The target is a Nudix hydrolase domain-containing protein from the Parcubacteria group.

Target sequence: MMKIQRRKANFVPFRRTRGGVEVYLSQRSKIAKQFPDMWSFWGGGIEEGESPEQAMRREVKEELVYEFPLCTFFGIYYDTAPNEKHIFYAEVGDDFENEIEIKEGQGGKFFSRREIAGLLNLVPGDELALNDLFALLEGR

Starting binder sequence: MTKEELVENLEFLTDEIFERGDLIEDELDDMVDSGDISAEDGERLFQKVGNVKASSLKAVKLAEKL

A model of the two together, with the target as the first chain:
């Protein structure tokens, strides 16, 4: 059986626009050990003694210098490393990009569902979680 | 069939799917290198194989929780 390499806690900020739902993704460093230069979720490894939510909040604060009052647990998904990803999401406002400071990776961008479907360097497996999340958010 | 037998069978199938996916990915790399398909098409197909591999792992992990 394939062994899970890491348990990760991940965060998906989203916004609603006139064009629909958009999600904010991170482009991984070109020198990352796993999936270099690819787009994926914010967050990182769950440390010993942490709940997934604690890890997600710690990583988001480190990566984005951002705190949010409420987040929603979406589910557990897998990439091809394989990593086990505990995914959370939260709605953000129009000033989100002005409120954050990106400390890791190459930067962030909002993507529509259509843009993700055309994205060639998404971490393998992450599309499954994103498709389900868009279905949830667009179905209300 | 017992839950343990079901999980073992699903684990075997997931290992097989990952192995077959790896072979497809190797062939995609070769086809891009030879010019039989574009780099863009190779990357797109690589992601599809990754999604299949990830789906199979999620299925066995759900069965483990029954």
């Amino acid at each position: 059986m394939m062994k899970i390499q890491r348990r990760k806690a991940n965060f998906v900020p989203f916004r609603r626009t006139r064009g629909g739902v958009e999600v904010y993704l991170s482009q991984r460093s070109k020198i990352a050990k796993q999936f270099p230069d690819m787009w994926s979720f914010w967050g990182g490894g769950i440390e010993e003694g942490e709940s997934p939510e604690q890890a997600m909040r710690r990583e988001v604060k480190e990566e984005l210098v951002y705190e949010f009052p409420l987040c929603t647990f979406f589910g557990i998904y897998y990439d091809t490393a394989p990593n086990e990803k505990h995914i959370f999401y939260a709605e953000v406002g129009d000033d989100f990009e002005n409120e954050i400071e990106i400390k890791e990776g190459q930067g962030g961008k909002f993507f529509s569902r259509r843009e993700i479907a055309g994205l060639l360097n998404l971490v393998p497996g992450d599309e499954l979680a994103l498709n389900d999340l868009f279905a949830l958010l667009e179905g209300r | 069939m017992t839950k343990e037998e079901l999980v073992e069978n699903l684990e075997f199938l997931t290992d097989e799917i990952f192995e077959r996916g790896d072979l497809i990915e190797d062939e995609l790399d070769d086809m891009v290198d030879s010019g039989d398909i574009s780099a863009e098409d190779g990357e797109r197909l690589f992601q599809k194989v990754g999604n299949v591999k990830a789906s199979s792992l999620k299925a066995v992990k759900l069965a483990e929780k029954l």

All structures and binding outcomes described here are computed predictions, not measurements.

## Trial 1: Glu11 and Phe18

With Glu11 to Ala and Phe18 to Glu, the binder may well bind the target far less avidly. These first-helix residues originally rest against the target's Met1 and Met2, respectively, and the variant has no reliable docked position. Shortening one side chain and charging the other probably removes cover from the methionines, though their effects cannot be separated. The starting design stays.

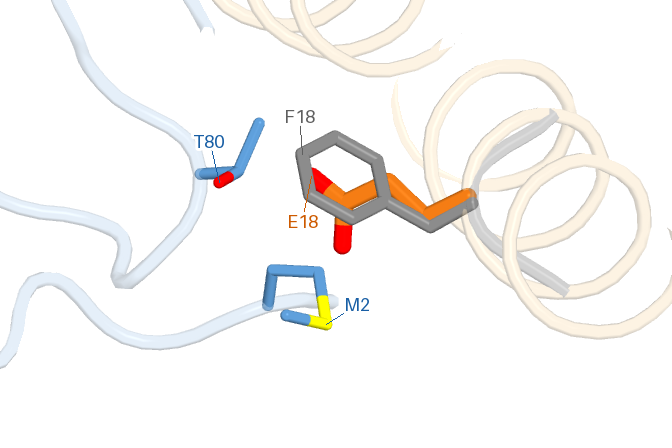
Phe18 to Glu, overlaid on the earlier pose near Met2 and Thr80, with the old side chain gray, the new one orange and target residues blue. In every panel, a dashed line is a polar contact in that particular model; the description keeps to bonds found in a majority of the models.

## Trial 2: Phe18 and Phe46

The predicted interaction between the target and the variant with Phe18 to Tyr and Phe46 to Glu suffers. Tyr adds a hydroxyl to the ring beside the target's Met2. Phe46, in the second helix, has no consistent target contact, but a charge there could disturb the binder's own core. Either might explain the uncertain docking, and neither is kept.

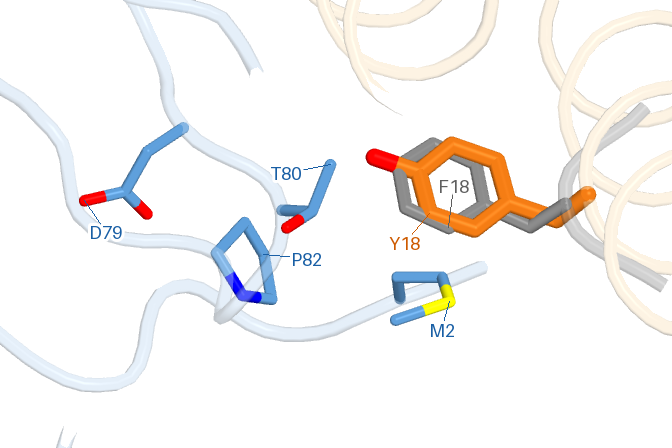
Phe18 to Tyr, with the target's Met2, Asp79, Thr80 and Pro82.

## Trial 3: Gly21

With Gly21 to Ala, the modelled association with the target seems to deteriorate sharply. This first-helix glycine makes no lasting target contact, so contacts do not explain why the variant fails to settle in place. Alanine usually suits a helix, but the fold may leave no room for a methyl here. Gly21 stays.

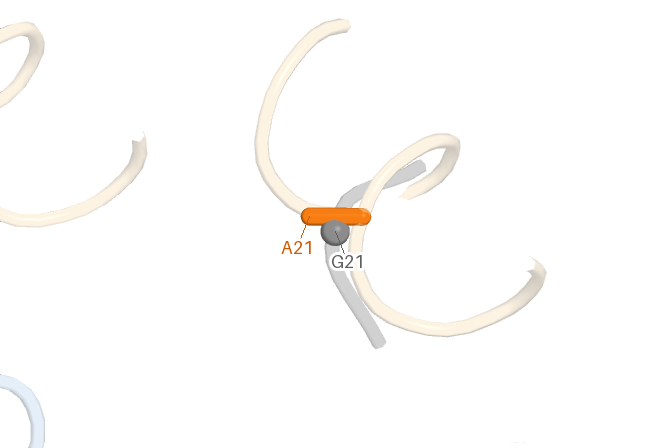
Gly21 to Ala, with no target residue near enough to draw.

## Trial 4: Glu40 and Ala54

Under Glu40 to Lys and Ala54 to Ser, predicted binding is worse. In the second helix, Glu40 lies against the target's Leu120, while Ala54 grazes its Tyr78, Gly125 and Leu128. The variant's placement is uncertain. Either the charge reversal or a hydroxyl in largely nonpolar surroundings could be responsible, and both are dropped.

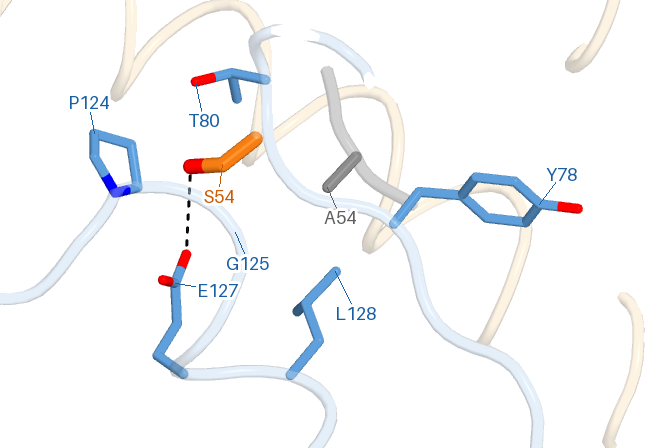
Ala54 to Ser, with target residues including Tyr78, Gly125 and Leu128.

## Trial 5: Glu11

Under Glu11 to Leu, the interface is expected to become weaker. Leucine looks a natural partner for the target's Met1, which Glu11 touches, yet no dependable complex emerges. The acid may be useful near the target's positively charged amino terminus, although the contacts show no such bond. Glu11 stays.

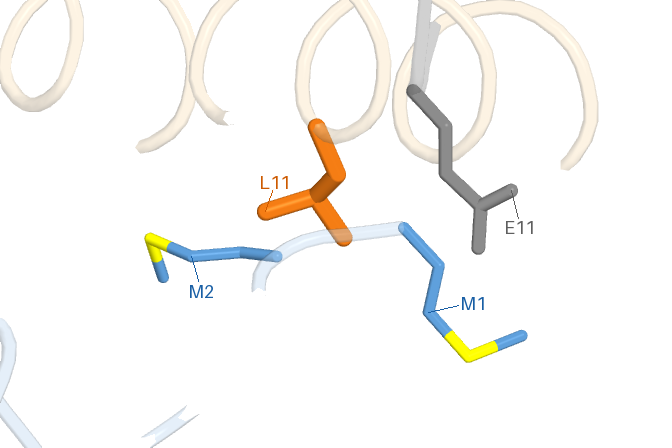
Glu11 to Leu, with the target's Met1 and Met2.

## Trial 6: Lys58

For the Lys58 to Arg variant, the predicted strength of binding persists. Lys58, in the second helix, lies along the target's strand residues Tyr77 and Tyr78 and hydrogen-bonds to the backbone of its Ile76. Arg keeps the tyrosine contacts but trades that bond for a salt bridge with the target's Asp132. The binder's Gln47 also loses its hydrogen bond to the target's Leu119 backbone. Gains and losses appear to cancel, and Lys58 stays.

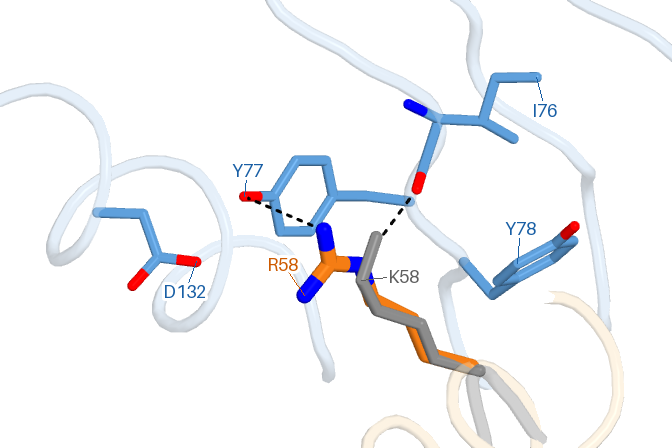
Lys58 to Arg, with the target's Ile76, Tyr77, Tyr78 and Asp132.

## Trial 7: Asp15 and Gly50

With Asp15 to Ser and Gly50 to Val, the binder may well bind much less avidly. Asp15, in the first helix, touches the target's Met1 and hydrogen-bonds to its Met2 backbone. Gly50, in the second, skims the target's Thr80, Pro124 and Gly125. Serine may be too short to hold its contacts, or branched valine too bulky for the gap. The variant docks unreliably and is discarded.

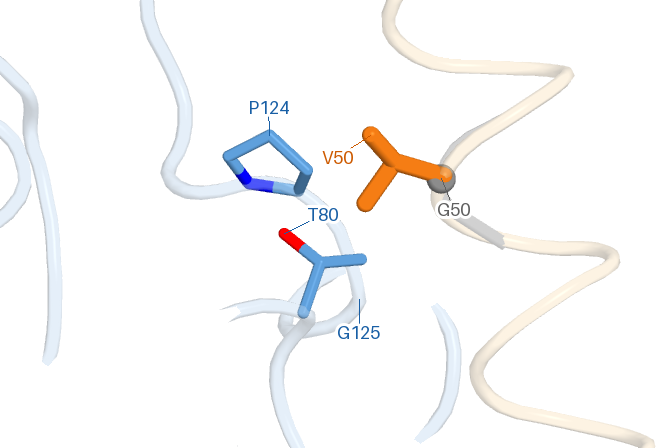
Gly50 to Val, overlaid on the earlier pose beside the target's Thr80, Pro124 and Gly125.

## Trial 8: Asp15 and Ser55

The predicted interaction between the target and the variant with Asp15 to Glu and Ser55 to Gly benefits. Where Asp15 bonded only to the target's Met2 backbone, the longer Glu hydrogen-bonds to the backbones of Met1 and Met2 and rests against both residues. Position 55, in the second helix, only brushes the target's Leu128 before and after. Glutamate's reach is the likelier cause, but it is not tested alone. Both mutations enter the best design so far.

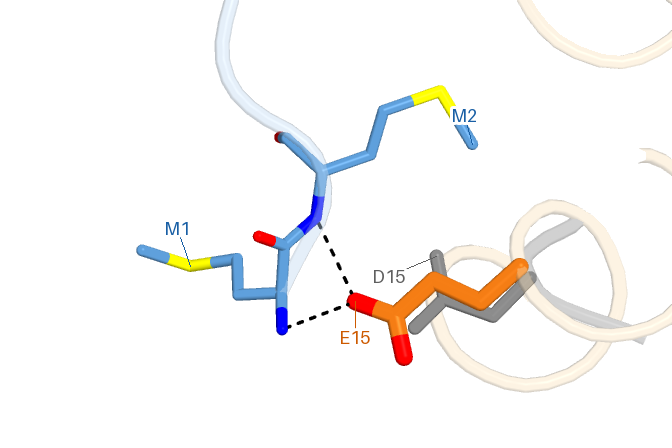
Asp15 to Glu, with the target's Met1 and Met2.

## Trial 9: Glu15

With Glu15 to Trp, the computed association seems to deteriorate severely. Tryptophan cannot accept backbone hydrogen bonds from the target's Met1 and Met2 as the carboxylate does, and its bulk may crowd them. No convincing binding position remains, so Glu15 stays.

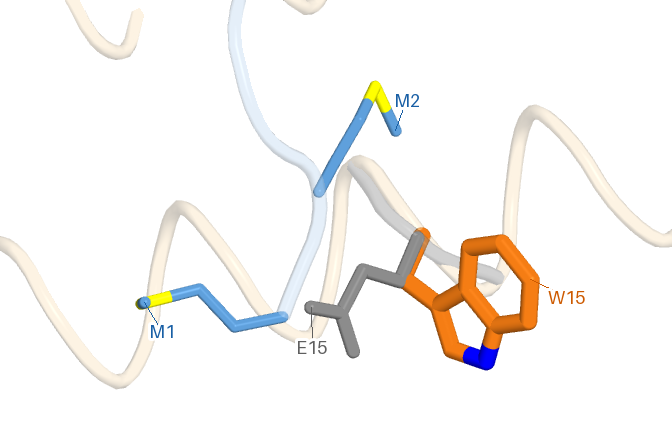
Glu15 to Trp, overlaid on the earlier pose beside the target's Met1 and Met2.

## Trial 10: Phe18

Under Phe18 to Trp, predicted binding is better. Phe18 touches the target's Met2 and Thr80, and the larger indole also reaches its Pro82. Elsewhere, the binder's Glu15 loses its bond to the target's Met2 backbone, and the binder's Lys53 and Lys61 lose contact with the target's Thr80 and Ile4, respectively. Broader cover of this mostly nonpolar patch apparently outweighs those losses. Trp18 is carried forward.

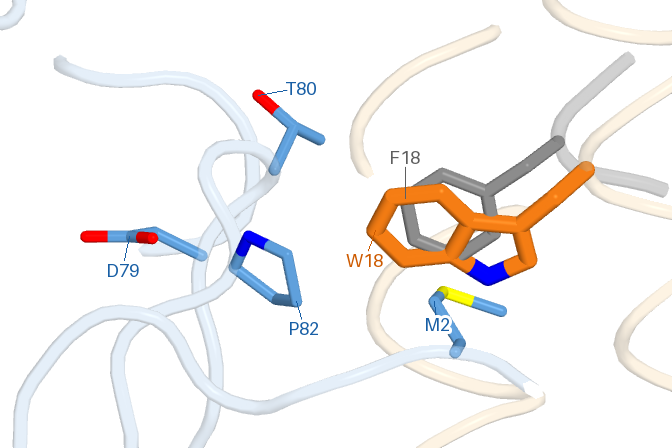
Phe18 to Trp, with the target's Met2, Asp79, Thr80 and Pro82.

## Trial 11: Trp18 and Lys61

Under Trp18 to Asn and Lys61 to Val, the interface is expected to become far weaker. Small, polar Asn is unlikely to span the target's Met2, Thr80 and Pro82 as Trp does. In the second helix, Val may fall short of the target's Tyr78, which Lys61 touches. Either loss could explain the unreliable docking, and neither mutation is kept.

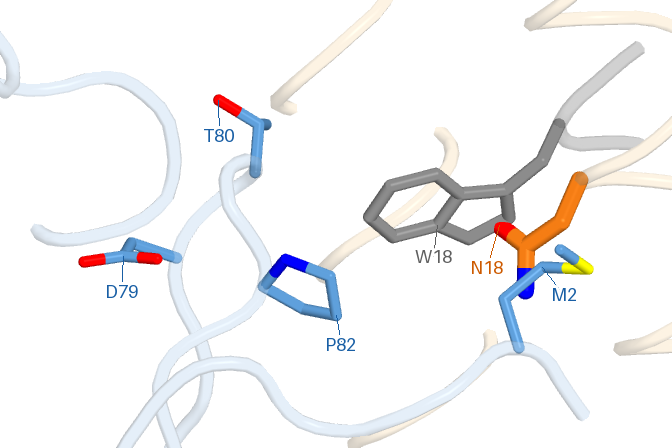
Trp18 to Asn, with the target's Met2, Asp79, Thr80 and Pro82.

## Trial 12: Glu15 and Arg44

For the variant with Glu15 to Arg and Arg44 to Lys, the predicted strength of binding shrinks greatly, and docking is uncertain. Arg replaces the hydrogen-bond acceptor at the target's Met1 backbone with a positively charged donor. This seems more disruptive than the conservative swap at second-helix position 44, which hardly reaches the target's Leu120, but neither is isolated. Both are dropped.

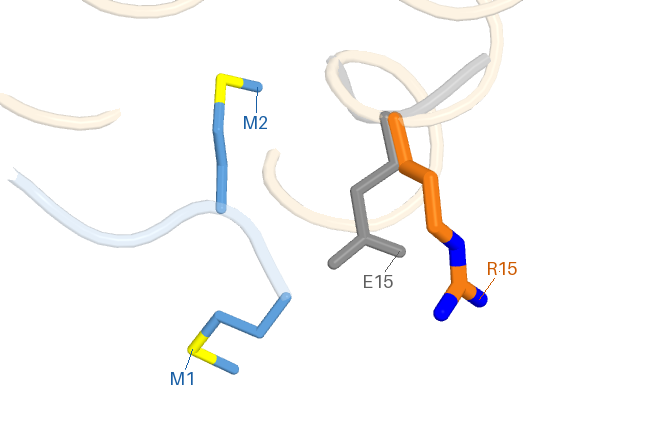
Glu15 to Arg, overlaid on the earlier pose beside the target's Met1 and Met2.

## Trial 13: Thr14

With Thr14 to Leu, the binder may well bind the target much as before. In the first helix, Leu turns a glancing contact with the target's Met2 into a full one, and the binder's Lys61 regains the target's Ile4. However, the binder's Glu15 no longer rests on the target's Met1, and its Gln47 loses a bond to the target's Leu120 backbone. The changes seem to balance, and Thr14 stays.

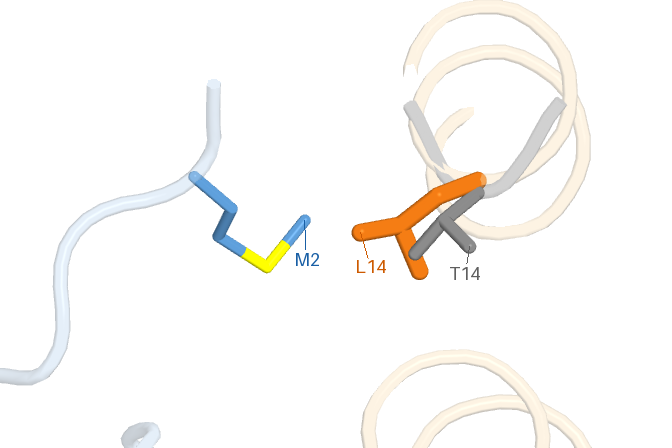
Thr14 to Leu, with the target's Met2.

## Trial 14: Leu57

The predicted interaction between the target and the Leu57 to Lys variant suffers badly. Leu57, in the second helix, nestles against the target's Tyr78 and Pro82. Burying a charge between these rings is probably costly, which would explain why the variant finds no reliable fit. Leu57 stays.

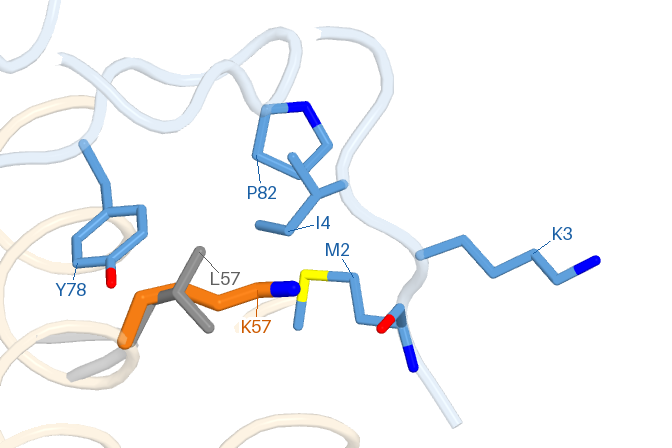
Leu57 to Lys, overlaid on the earlier pose with target residues including Ile4, Tyr78 and Pro82.

## Trial 15: Glu43 and Gly50

With Glu43 to Leu and Gly50 to Ala, the modelled association seems to improve. Both second-helix positions go from grazing the target to resting on it, Leu43 on its Leu120 and Ala50 on its Pro124. The binder's Ala54 and Lys61 also gain contact with the target's Gly125 and Ile4, respectively. Meanwhile, the binder's Gln47 stops packing against the target's Leu122, and its Asn51 loses the target's Leu128 and a bond to the Gly125 backbone. A closer nonpolar fit plausibly explains the gain, though neither mutation can be credited alone. Both join the best design so far.

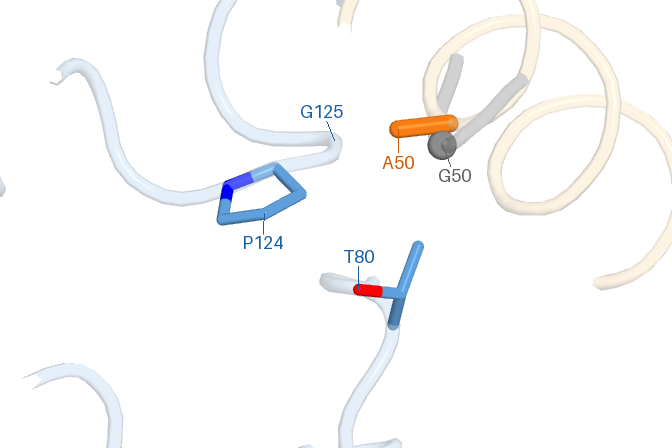
Gly50 to Ala, with the target's Thr80, Pro124 and Gly125.

## Trial 16: Thr14 and Leu57

Under Thr14 to Asp and Leu57 to Lys, predicted binding is far worse, with no trustworthy docking. Charges replace Thr14, now resting on the target's Met2, and Leu57, against its Tyr78 and Pro82. Lys57 alone was already very damaging, so this says little about Asp14. Neither is kept.

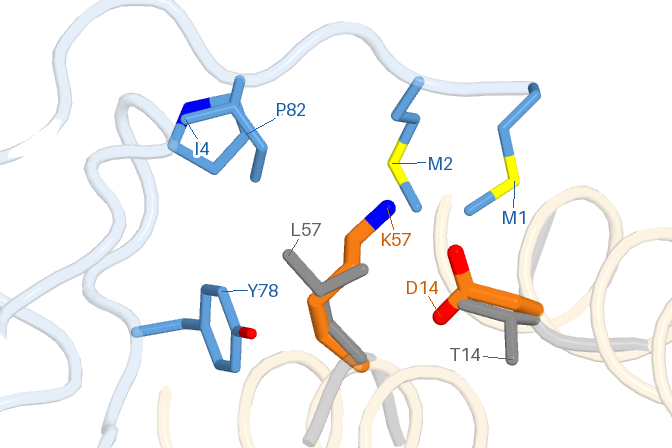
Leu57 to Lys and Thr14 to Asp, overlaid on the earlier pose with target residues including Met2, Tyr78 and Pro82.

## Trial 17: Asn51

Under Asn51 to Ile, the interface is expected to become neither stronger nor weaker. Asn51, in the second helix, hydrogen-bonds to the target's Glu127. Ile instead leans on that residue and the neighbouring Leu128, while the binder's Lys48 forms a salt bridge with the same glutamate. These contacts may compensate for the lost bond. Asn51 stays.

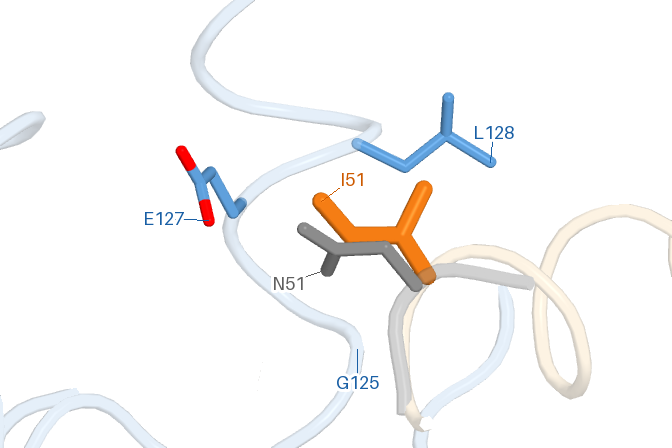
Asn51 to Ile, with the target's Gly125, Glu127 and Leu128.

## Trial 18: Glu40

For the Glu40 to Leu variant, the predicted strength of binding shrinks sharply, and docking becomes unreliable. Glu40's contact with the target's Leu120 does not explain this, since leucine should suit that neighbour. The acid may instead support the binder's helix or its charge balance. Glu40 stays.

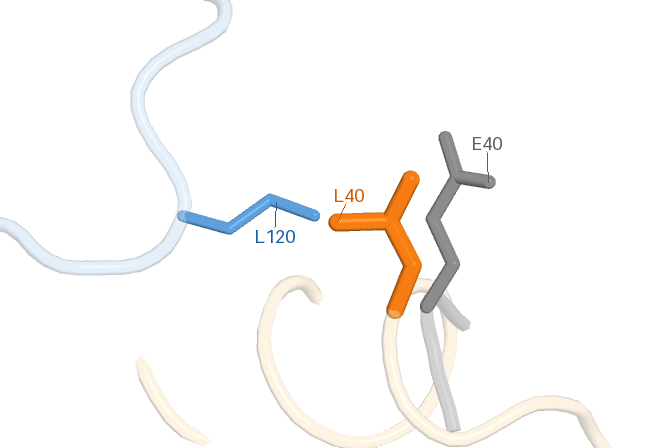
Glu40 to Leu, overlaid on the earlier pose beside the target's Leu120.

## The best design and what the predictions favor

The best design overall comes from trial 15 and carries Asp15 to Glu, Phe18 to Trp, Glu43 to Leu, Gly50 to Ala and Ser55 to Gly. It is predicted to bind far better than the start, with a confidently modelled interface.

Final binder sequence: MTKEELVENLEFLTEEIWERGDLIEDELDDMVDSGDISAEDGLRLFQKVANVKAGSLKAVKLAEKL

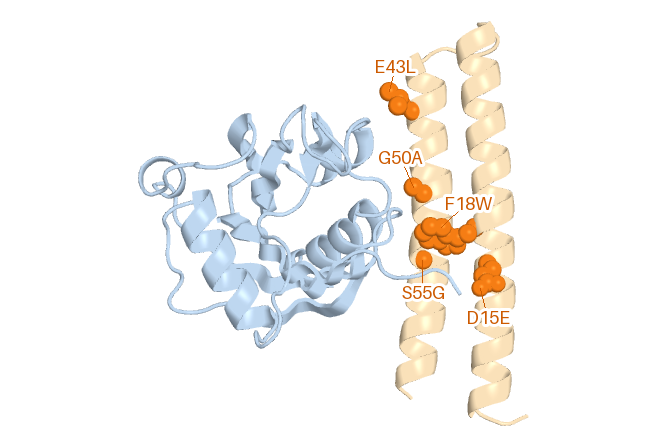
The final complex, with the target pale blue, the binder pale orange and side chains that differ from the start as orange spheres.

On the binder's first helix, the predictions favor acidic residues at 11 and 15 beside the target's Met1, with Glu15 bonding to its backbone. They also favor a large aromatic at 18, preferably Trp, covering the target's Met2, Thr80 and Pro82.

On the second helix, they favor nonpolar Leu57 against the target's Tyr78 and Pro82, Lys or Arg at 58 along its Tyr77 and Tyr78, and Lys61 reaching its Ile4 and Tyr78. Leu43 and Ala50, supported only as a pair, fit the target's Leu120 and Pro124, while small Ala54 meets its Gly125 and Gln47 bonds to that loop's backbone. Binder position 51 accepts Asn or Ile, and 14 accepts Thr or Leu.

The predictions argue against Lys at binder position 57, Trp at 15, Ala at 21 and Leu at 11 or 40, even though the last two positions face nonpolar target residues. Paired mutations also cast doubt on small or charged polar residues at 18, Ser or Arg at 15 and Val at 50.